Scientist: A phenylalanine sits in a loop of this site, near a helix rich in glutamate. The target is the methylated-DNA--protein-cysteine methyltransferase of Candidatus Dojkabacteria, and our minibinder has 81 residues.

Target: MSTASDAVFRSLRLVPKGRVVTYGQLASASGIKSARAVGRILHNNPNIETNPCHRVVFADGSLSESFAFGGFEAQYELLRSEGVFFSKNKVDLKISGYHFREVDGSPLS

Starting binder: QSPKEAFVRFFRRALAAVRRLERAIEEGSMSEEEILREIRRIAREARRLDPQFRIMARALISLLPERFRREVEAELERPDQ

Structure prediction before any mutation:
């Protein structure tokens, strides 16, 4: 497991049930410059129960057709069952979005 | 087959089956006994998956009326014989 992967999964574990973050938010919180690199790390997630990768969405709230654990429909049903709010098949980030807190006092995005 | 691949195949079949059950319940086209039989079958398949995927089985359960959810949970918790 790379240092980047460890950082991403550590940040991901902070996202509570019923909330989501974007790839960009997760990249920023993890010290990773590339949202694409985050996507690749999440695709290789060893355990969805401990690392809730379904809680990561695109900036517009849309879900991933390539979600590693069953594509769009699996991600949708997981988030819906957790109480995430959808509008027209996209997560409503105003209602269901999560904002990381800086542990070391750095500014939040 | 990896545990993730086994889960993906299960999820697709189970989602389709649960949606058929939803329609049958709404239409009254299946008896409660027939519905419970199908629910137990789905739950038995789910029980054989890697435990990490039980969150997905529970997500599918949320599509069913509450009166059937207890049966699914009971089957998921049964000791393997």
């Amino acid at each position: 497991m790379s240092t980047a992967s460890d950082a991403v999964f550590r940040s991901l574990r902070l996202v509570p049930k019923g909330r989501v973050v974007t790839y960009g938010q997760l990249a920023s919180a993890s010290g990773i410059k590339s949202a694409r690199a985050v996507g690749r790390i999440l695709h290789n997630n060893p355990n969805i129960e401990t690392n809730p990768c379904h809680r990561v969405v695109f900036a517009d709230g849309s879900l991933s057709e390539s979600f590693a654990f069953g594509g769009f429909e699996a991600q949708y049903e997981l988030l819906r069952s957790e109480g995430v709010f959808f509008s027209k098949n996209k997560v409503d980030l105003k209602i269901s979005g999560y904002h990381f807190r800086e542990v070391d006092g750095s500014p939040l995005s | 087959q990896s545990p993730k691949e086994a889960f993906v195949r299960f999820f697709r079949r189970a989602l389709a089956a649960v949606r058929r059950l939803e329609r049958a319940i709404e239409e009254g086209s299946m008896s409660e006994e027939e519905i419970l039989r199908e629910i137990r079958r789905i739950a038995r398949e789910a029980r054989r998956l890697d435990p990490q995927f039980r969150i997905m089985a529970r997500a599918l359960i949320s599509l069913l009326p509450e009166r059937f959810r207890r049966e699914v949970e009971a089957e998921l918790e049964r000791p393997d014989q």

How do they meet?

Colleague: Binder helix 1 lies against that phenylalanine, the target's F69, and its helical E73, A74 and E77. Binder helix 3 reaches the target's N47, I48, L78 and R80. All structures and outcomes here come from computation, not experiment. Each mutant is compared with the template, the best design so far.

Scientist: Tell me whether F53->H, I55->R, S62->A and L63->V in helix 3 affect binding.

Colleague: They seem to: predicted binding weakens sharply, with no reliable placement of the binder. Its F53 and I55 cover the target's I48, F69 and L78, greasy surfaces that probably suit polar replacements poorly, though no substitution is isolated.

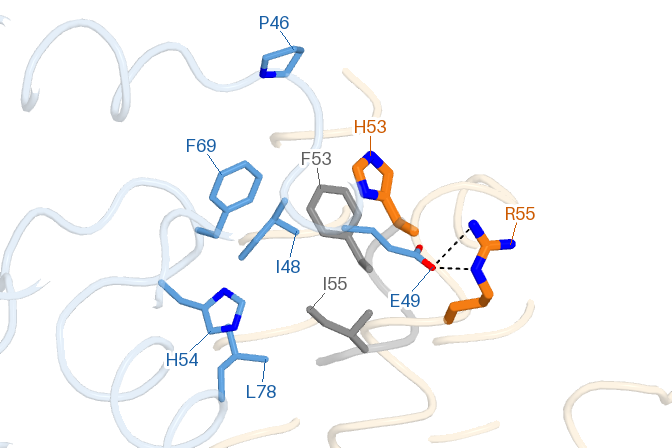
F53->H and I55->R near the target's I48, F69 and L78, with old side chains gray, new ones orange and target residues blue. In every panel, a dashed line is a polar contact in that particular model; only those that persist from model to model count as bonds in the text.

Scientist: Tag the F11->L mutant, in helix 1: better, worse or tie.

Colleague: Far worse, by prediction. The ring rests against the target's E73, A74 and E77, and with leucine no convincing complex forms. Being hydrophobic is apparently not enough; the broad, flat shape may matter.

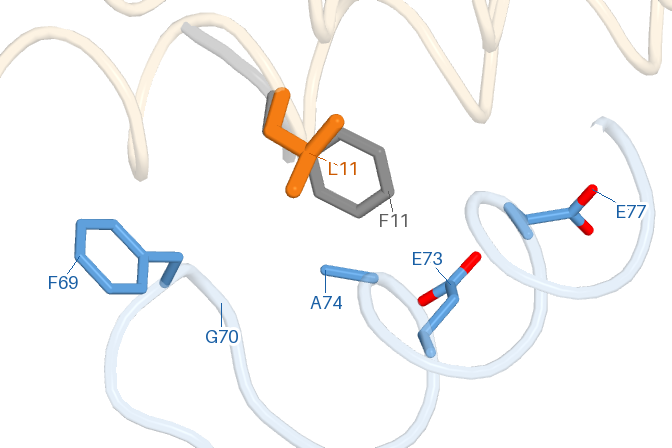
F11->L near the target's E73, A74 and E77.

Scientist: Would K4->R with I55->F leave the binder binding any differently?

Colleague: Yes, more strongly in the model, so this becomes the template. K4 meets only the target's F69, whereas arginine adds A68 and a hydrogen bond to the H43 backbone. F55 keeps isoleucine's contact with the target's L78 and spreads over I48, E49 and H54. Either wider reach could explain the gain.

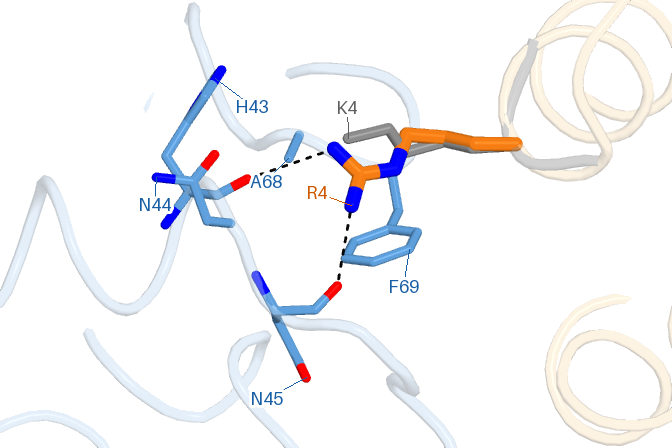
K4->R near the target's H43, A68 and F69.

Scientist: Suppose R19->P and Q52->R were present. Would this be a poorer binder?

Colleague: Yes, a much poorer one is predicted, with no dependable pose. Proline removes R19's salt bridges to the target's E73 and E77 and may distort helix 1. Arginine may also fit badly where Q52 touches the target's N47 and hydrogen-bonds to the I48 backbone.

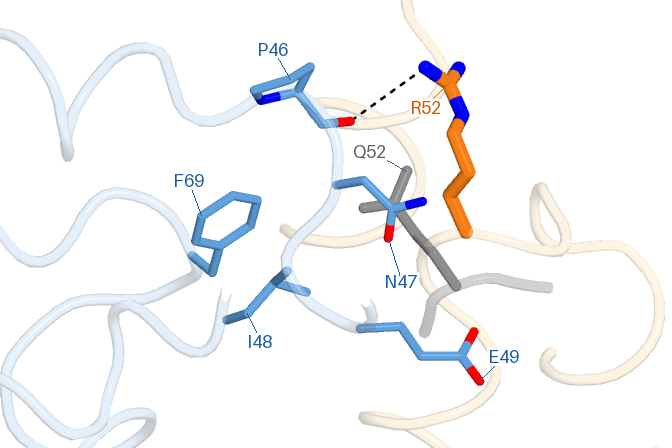
Q52->R near the target's N47 and I48.

Scientist: Tell me whether F11->Q, R19->S, Q52->Y and F55->N affect binding.

Colleague: They seem to: computed binding falls steeply, and the pose is uncertain. The rings against the target's A74 and L78 become polar amides, probably sacrificing buried surface, while the polar contacts of R19 and Q52 are also at risk.

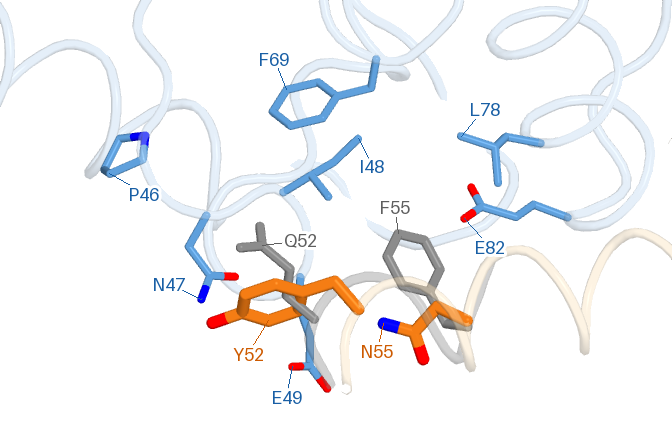
F55->N and Q52->Y, laid onto the template's pose, near the target's N47, I48 and L78.

Scientist: Tag the mutant with L15->I and A59->S.

Colleague: A predicted tie, so the template stays. I15 touches the target's E77 as well as E73, but the binder's F11 loses both. S59 only grazes the target's L78, where alanine sits snugly. Gains and losses may cancel.

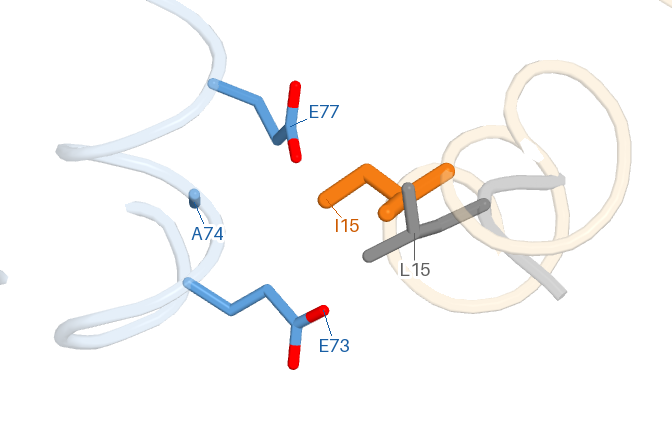
L15->I near the target's E73 and E77.

Scientist: Would L63->R, in helix 3, change how it binds?

Colleague: Yes, it is predicted to bind more strongly, and we carry it forward. Leucine merely leans on the target's E77, while arginine forms a salt bridge with it. That pairing seems to outweigh the nearby positive charge of the target's R80 and the loss of the binder's R19 bridge to E77.

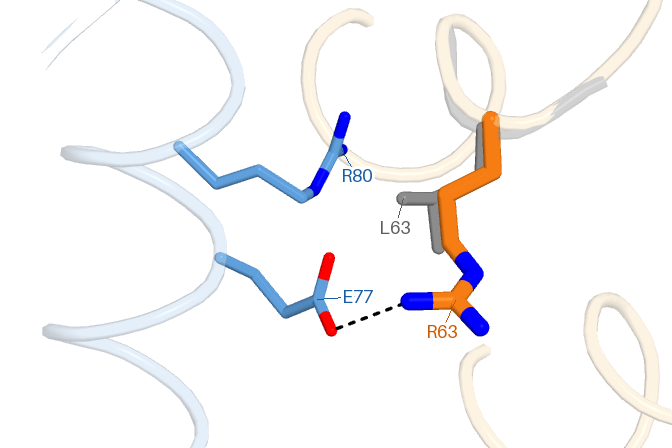
L63->R near the target's E77 and R80.

Scientist: Suppose the binder had L15->Y, P51->S, R69->Q and E77->A. Would it be poorer?

Colleague: No, the model makes it better, and it is the new template. Tyrosine lies against the target's E73 and E77 as leucine does, offering a broader face. Serine hydrogen-bonds to the target's E49, which proline scarcely reaches. Binder positions 69 and 77, in helix 4, make no lasting contact, and R19 loses its bridge to the target's E73. The credit can't be divided.

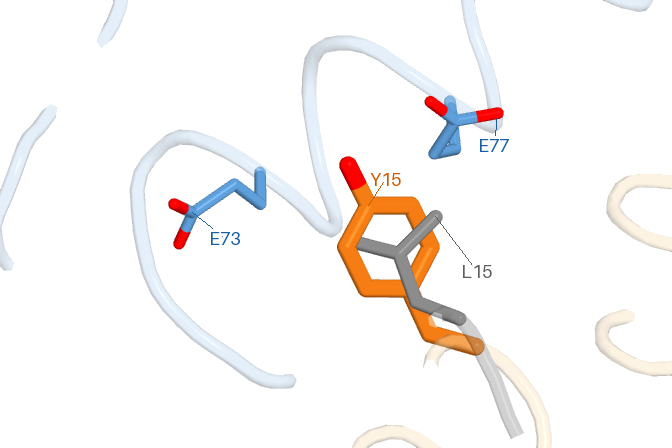
L15->Y near the target's E73 and E77.

Scientist: Tell me whether R4->Y, F7->M, F11->L and R63->Y affect binding.

Colleague: They seem to: predicted binding weakens greatly, leaving no trustworthy pose. R4's hydrogen-bonding tip, F7's ring over the target's I48 and F69, and R63's charge all go. F11->L does harm alone, so the others are hard to judge.

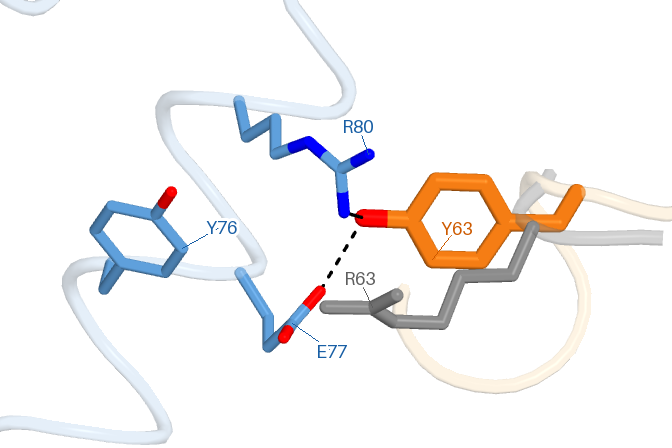
R63->Y near the target's E77 and R80.

Scientist: Tag the mutant with F7->V, F11->L, S51->K and R63->D.

Colleague: Far worse as computed, and it can't be placed reliably. Both phenylalanines shrink, the hydroxyl that meets the target's E49 disappears, and aspartate would probably repel the target's E77. Again, F11->L could suffice.

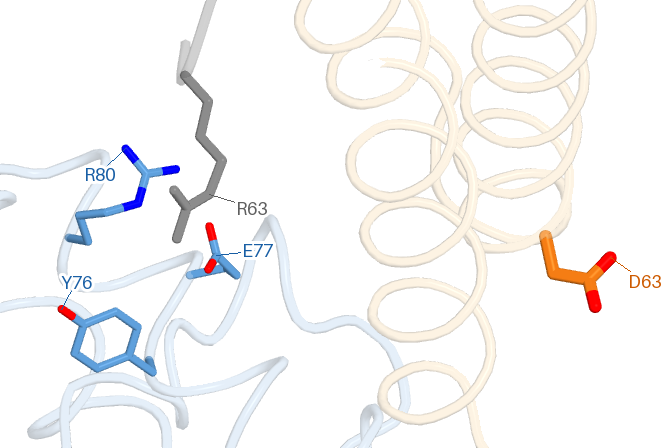
R63->D, laid onto the template's pose, near the target's E77 and R80.

Scientist: Would F7->L, Q52->N, F55->N and S62->Q make any difference?

Colleague: Yes, much weaker binding is expected, with no settled pose. F11 survives, but the rings flanking the target's I48 don't. N52 may be too short to reach that residue's backbone, and Q62 may not reproduce serine's hydrogen bond to the target's R80.

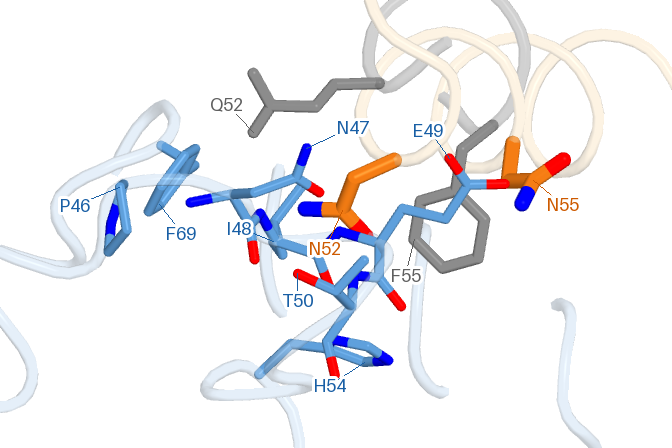
Q52->N and F55->N, laid onto the template's pose, near the target's N47, I48 and H54.

Scientist: Suppose P3->M, L36->E, V72->L and D80->N were present. Would the binder be poorer?

Colleague: No, it is predicted to be better, and this becomes the template. These positions, in helices 1, 2 and 4 and a loop, have no persistent target contact before or after, so contacts don't explain the gain.

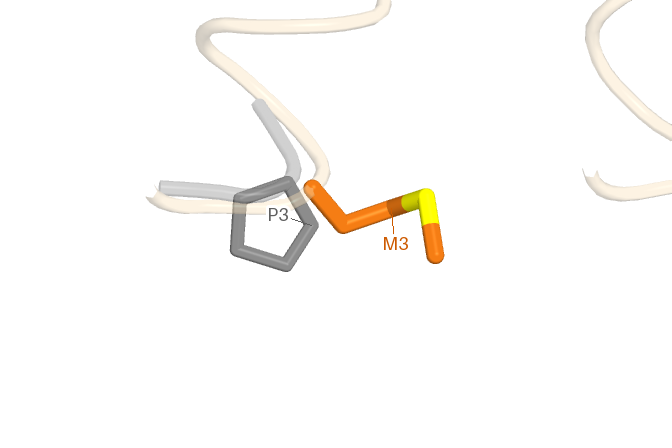
P3->M, with no target residue close enough to draw.

Scientist: Tell me whether F11->K and Q52->V affect binding.

Colleague: They seem to: modelled binding drops sharply, and no clear pose emerges. Lysine might complement the target's E73, but it lacks the ring that covers A74. Valine's side chain can't hydrogen-bond to the target's I48 backbone.

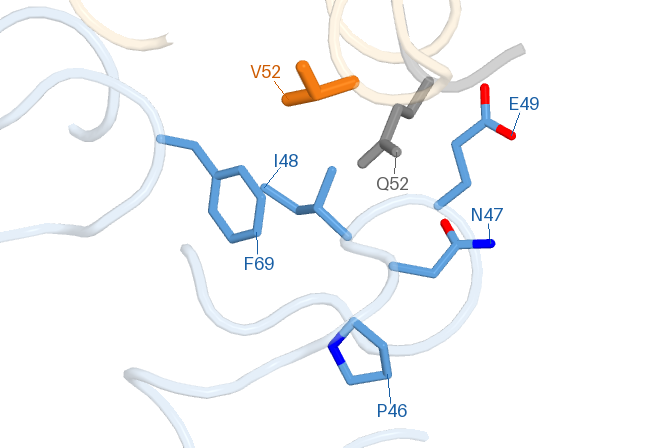
Q52->V near the target's N47 and I48.

Scientist: Tag the mutant with R4->K, A59->L, S62->A and R63->H.

Colleague: Far worse, the prediction says. K4 keeps the hydrogen bond to the target's H43, so the trouble probably lies in helix 3. L59 leaves the target's L78 for S81, A62 lets go of R80, and H63 hydrogen-bonds to R80 but loses the E77 bridge. The binder's F55 also slips off I48 and H54, perhaps because bulkier leucine displaces the helix.

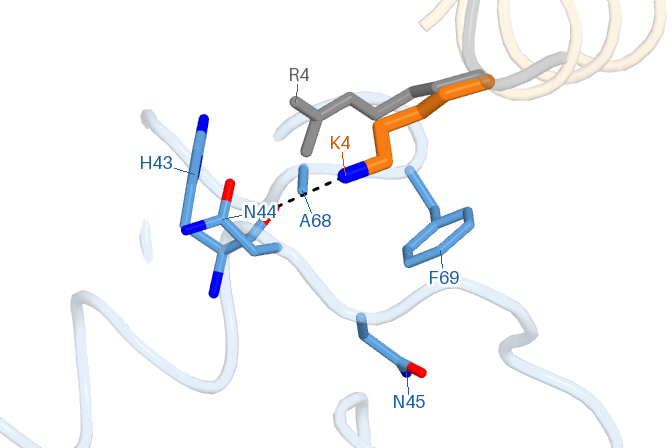
R4->K near the target's H43, A68 and F69.

Scientist: Would Y15->R with Q52->A alter binding?

Colleague: Yes, it is predicted to bind more weakly, although R15 forms salt bridges with the target's E73 and E77. A52 loses the backbone hydrogen bond and only brushes N47 and I48, and the binder's F55 loses I48 too. The new charge pairs apparently don't make up for that.

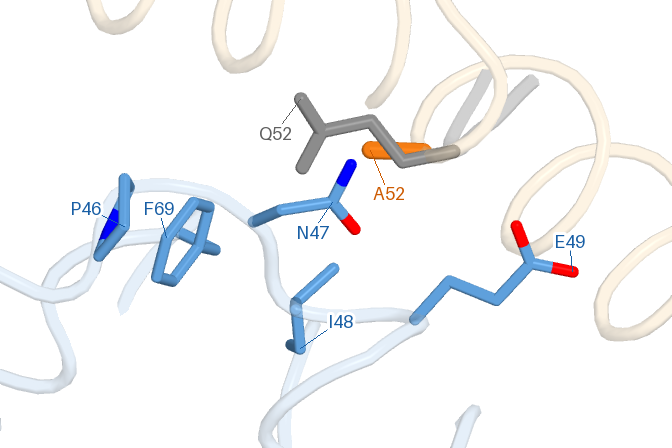
Q52->A near the target's N47 and I48.

Scientist: Suppose D50->N, Q52->M, A59->G and R63->E were present. A poorer binder?

Colleague: Yes, poorer in the model. M52 nestles against the target's N47, I48 and F69 without the hydrogen bond, and loop residue 50 drifts from N47. E63 bridges to the target's R80 instead of E77, but R80 loses its hydrogen bonds with binder positions 59 and 62, and glycine gives up L78. Those losses plausibly outweigh the new contacts.

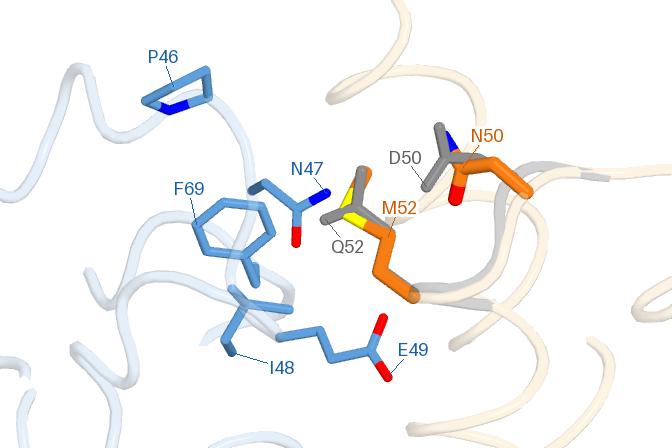
Q52->M and D50->N near the target's N47, I48 and F69.

Scientist: Tell me whether F55->G and R63->K affect binding.

Colleague: They seem to: predicted binding weakens drastically, with no credible pose. Lysine keeps the positive charge, so I suspect glycine, which strips the cover from the target's I48, E49, H54 and L78 and may loosen helix 3.

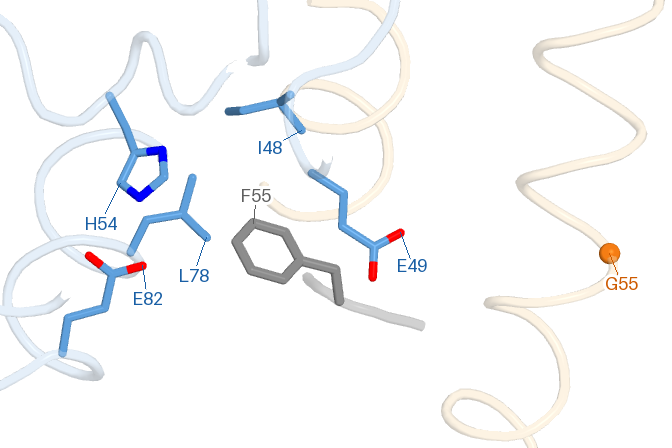
F55->G, laid onto the template's pose, near the target's I48, H54 and L78.

Scientist: Tag the mutant with Q52->K and M56->I.

Colleague: Far worse, as modelled. K52 touches the target's I48 but loses N47 and the backbone hydrogen bond. I56 still meets the target's L78, though its branched shape may shift the helix. The binder's Y15 also loses E73, and R63 sits less closely against E77.

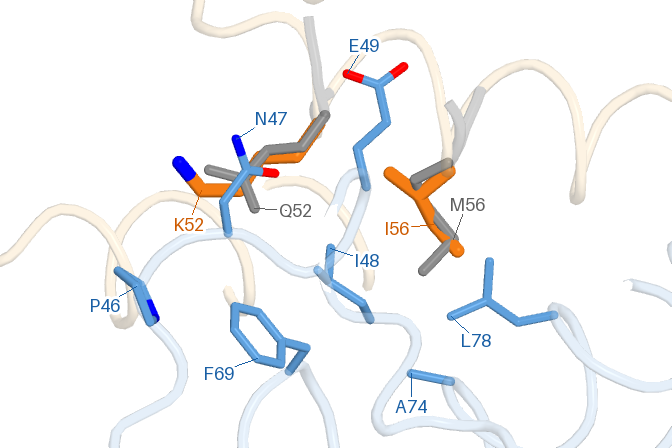
Q52->K and M56->I near the target's N47, I48 and L78.

Scientist: Would R19->Y, Q52->M, S62->W and R63->E change binding?

Colleague: Yes, the prediction is far weaker binding, with the placement in doubt. R19 has no regular contact left to lose. Q52->M and R63->E also occur in an earlier mutant that keeps a pose, so tryptophan crowding the target's R80 is one possible cause.

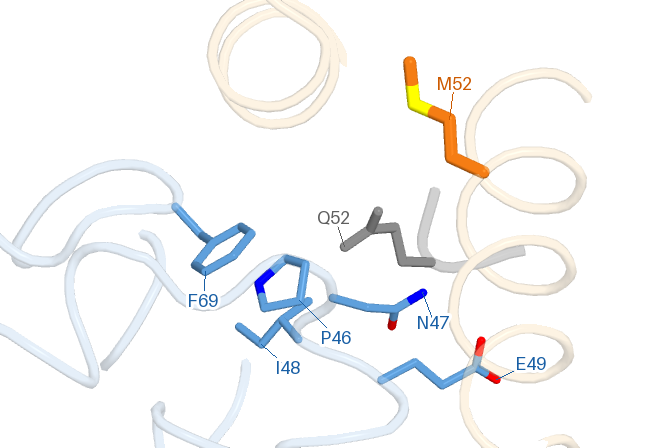
Q52->M, laid onto the template's pose, near the target's N47, I48 and F69.

Scientist: Which design is best overall?

Colleague: The template carrying P3->M, K4->R, L15->Y, L36->E, P51->S, I55->F, L63->R, R69->Q, V72->L, E77->A and D80->N. It is predicted to bind far better than the start, with a confidently modelled interface.

Final binder: QSMREAFVRFFRRAYAAVRRLERAIEEGSMSEEEIEREIRRIAREARRLDSQFRFMARALISRLPERFQRELEAELARPNQ

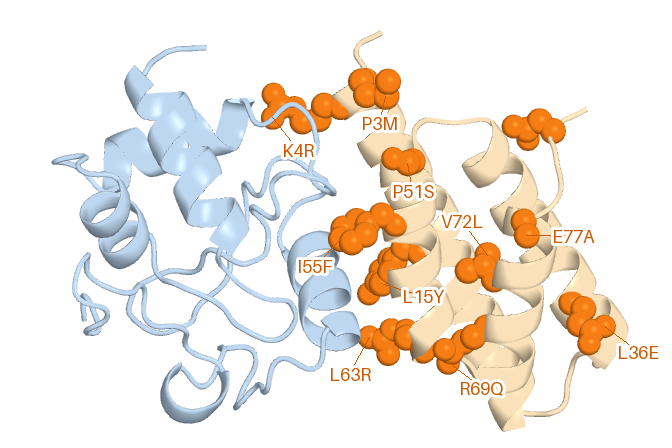
The final complex, target pale blue and binder pale orange, with side chains that differ from the start as orange spheres.

Scientist: So what does this target want?

Colleague: The predictions favor aromatic rings over its nonpolar surfaces: binder F7 on the target's I48 and F69, F11 on E73 and A74, Y15 along E73 and E77, and F55 between I48 and L78. Binder M56 and a small A59 complete the cover of L78.

Around these, they favor well-placed polar groups: binder R4 to the target's H43 backbone, S51 to E49, Q52 to the I48 backbone, S62 to R80, and R63 to E77. Only F11 and R63 are supported by single substitutions; the rest is inferred from combinations.

They disfavor smaller or polar replacements for F7, F11 and F55, bulk at binder positions 59 and 62, and a negative charge at 63. Every mutant that replaces Q52 also fares worse, though always alongside other substitutions.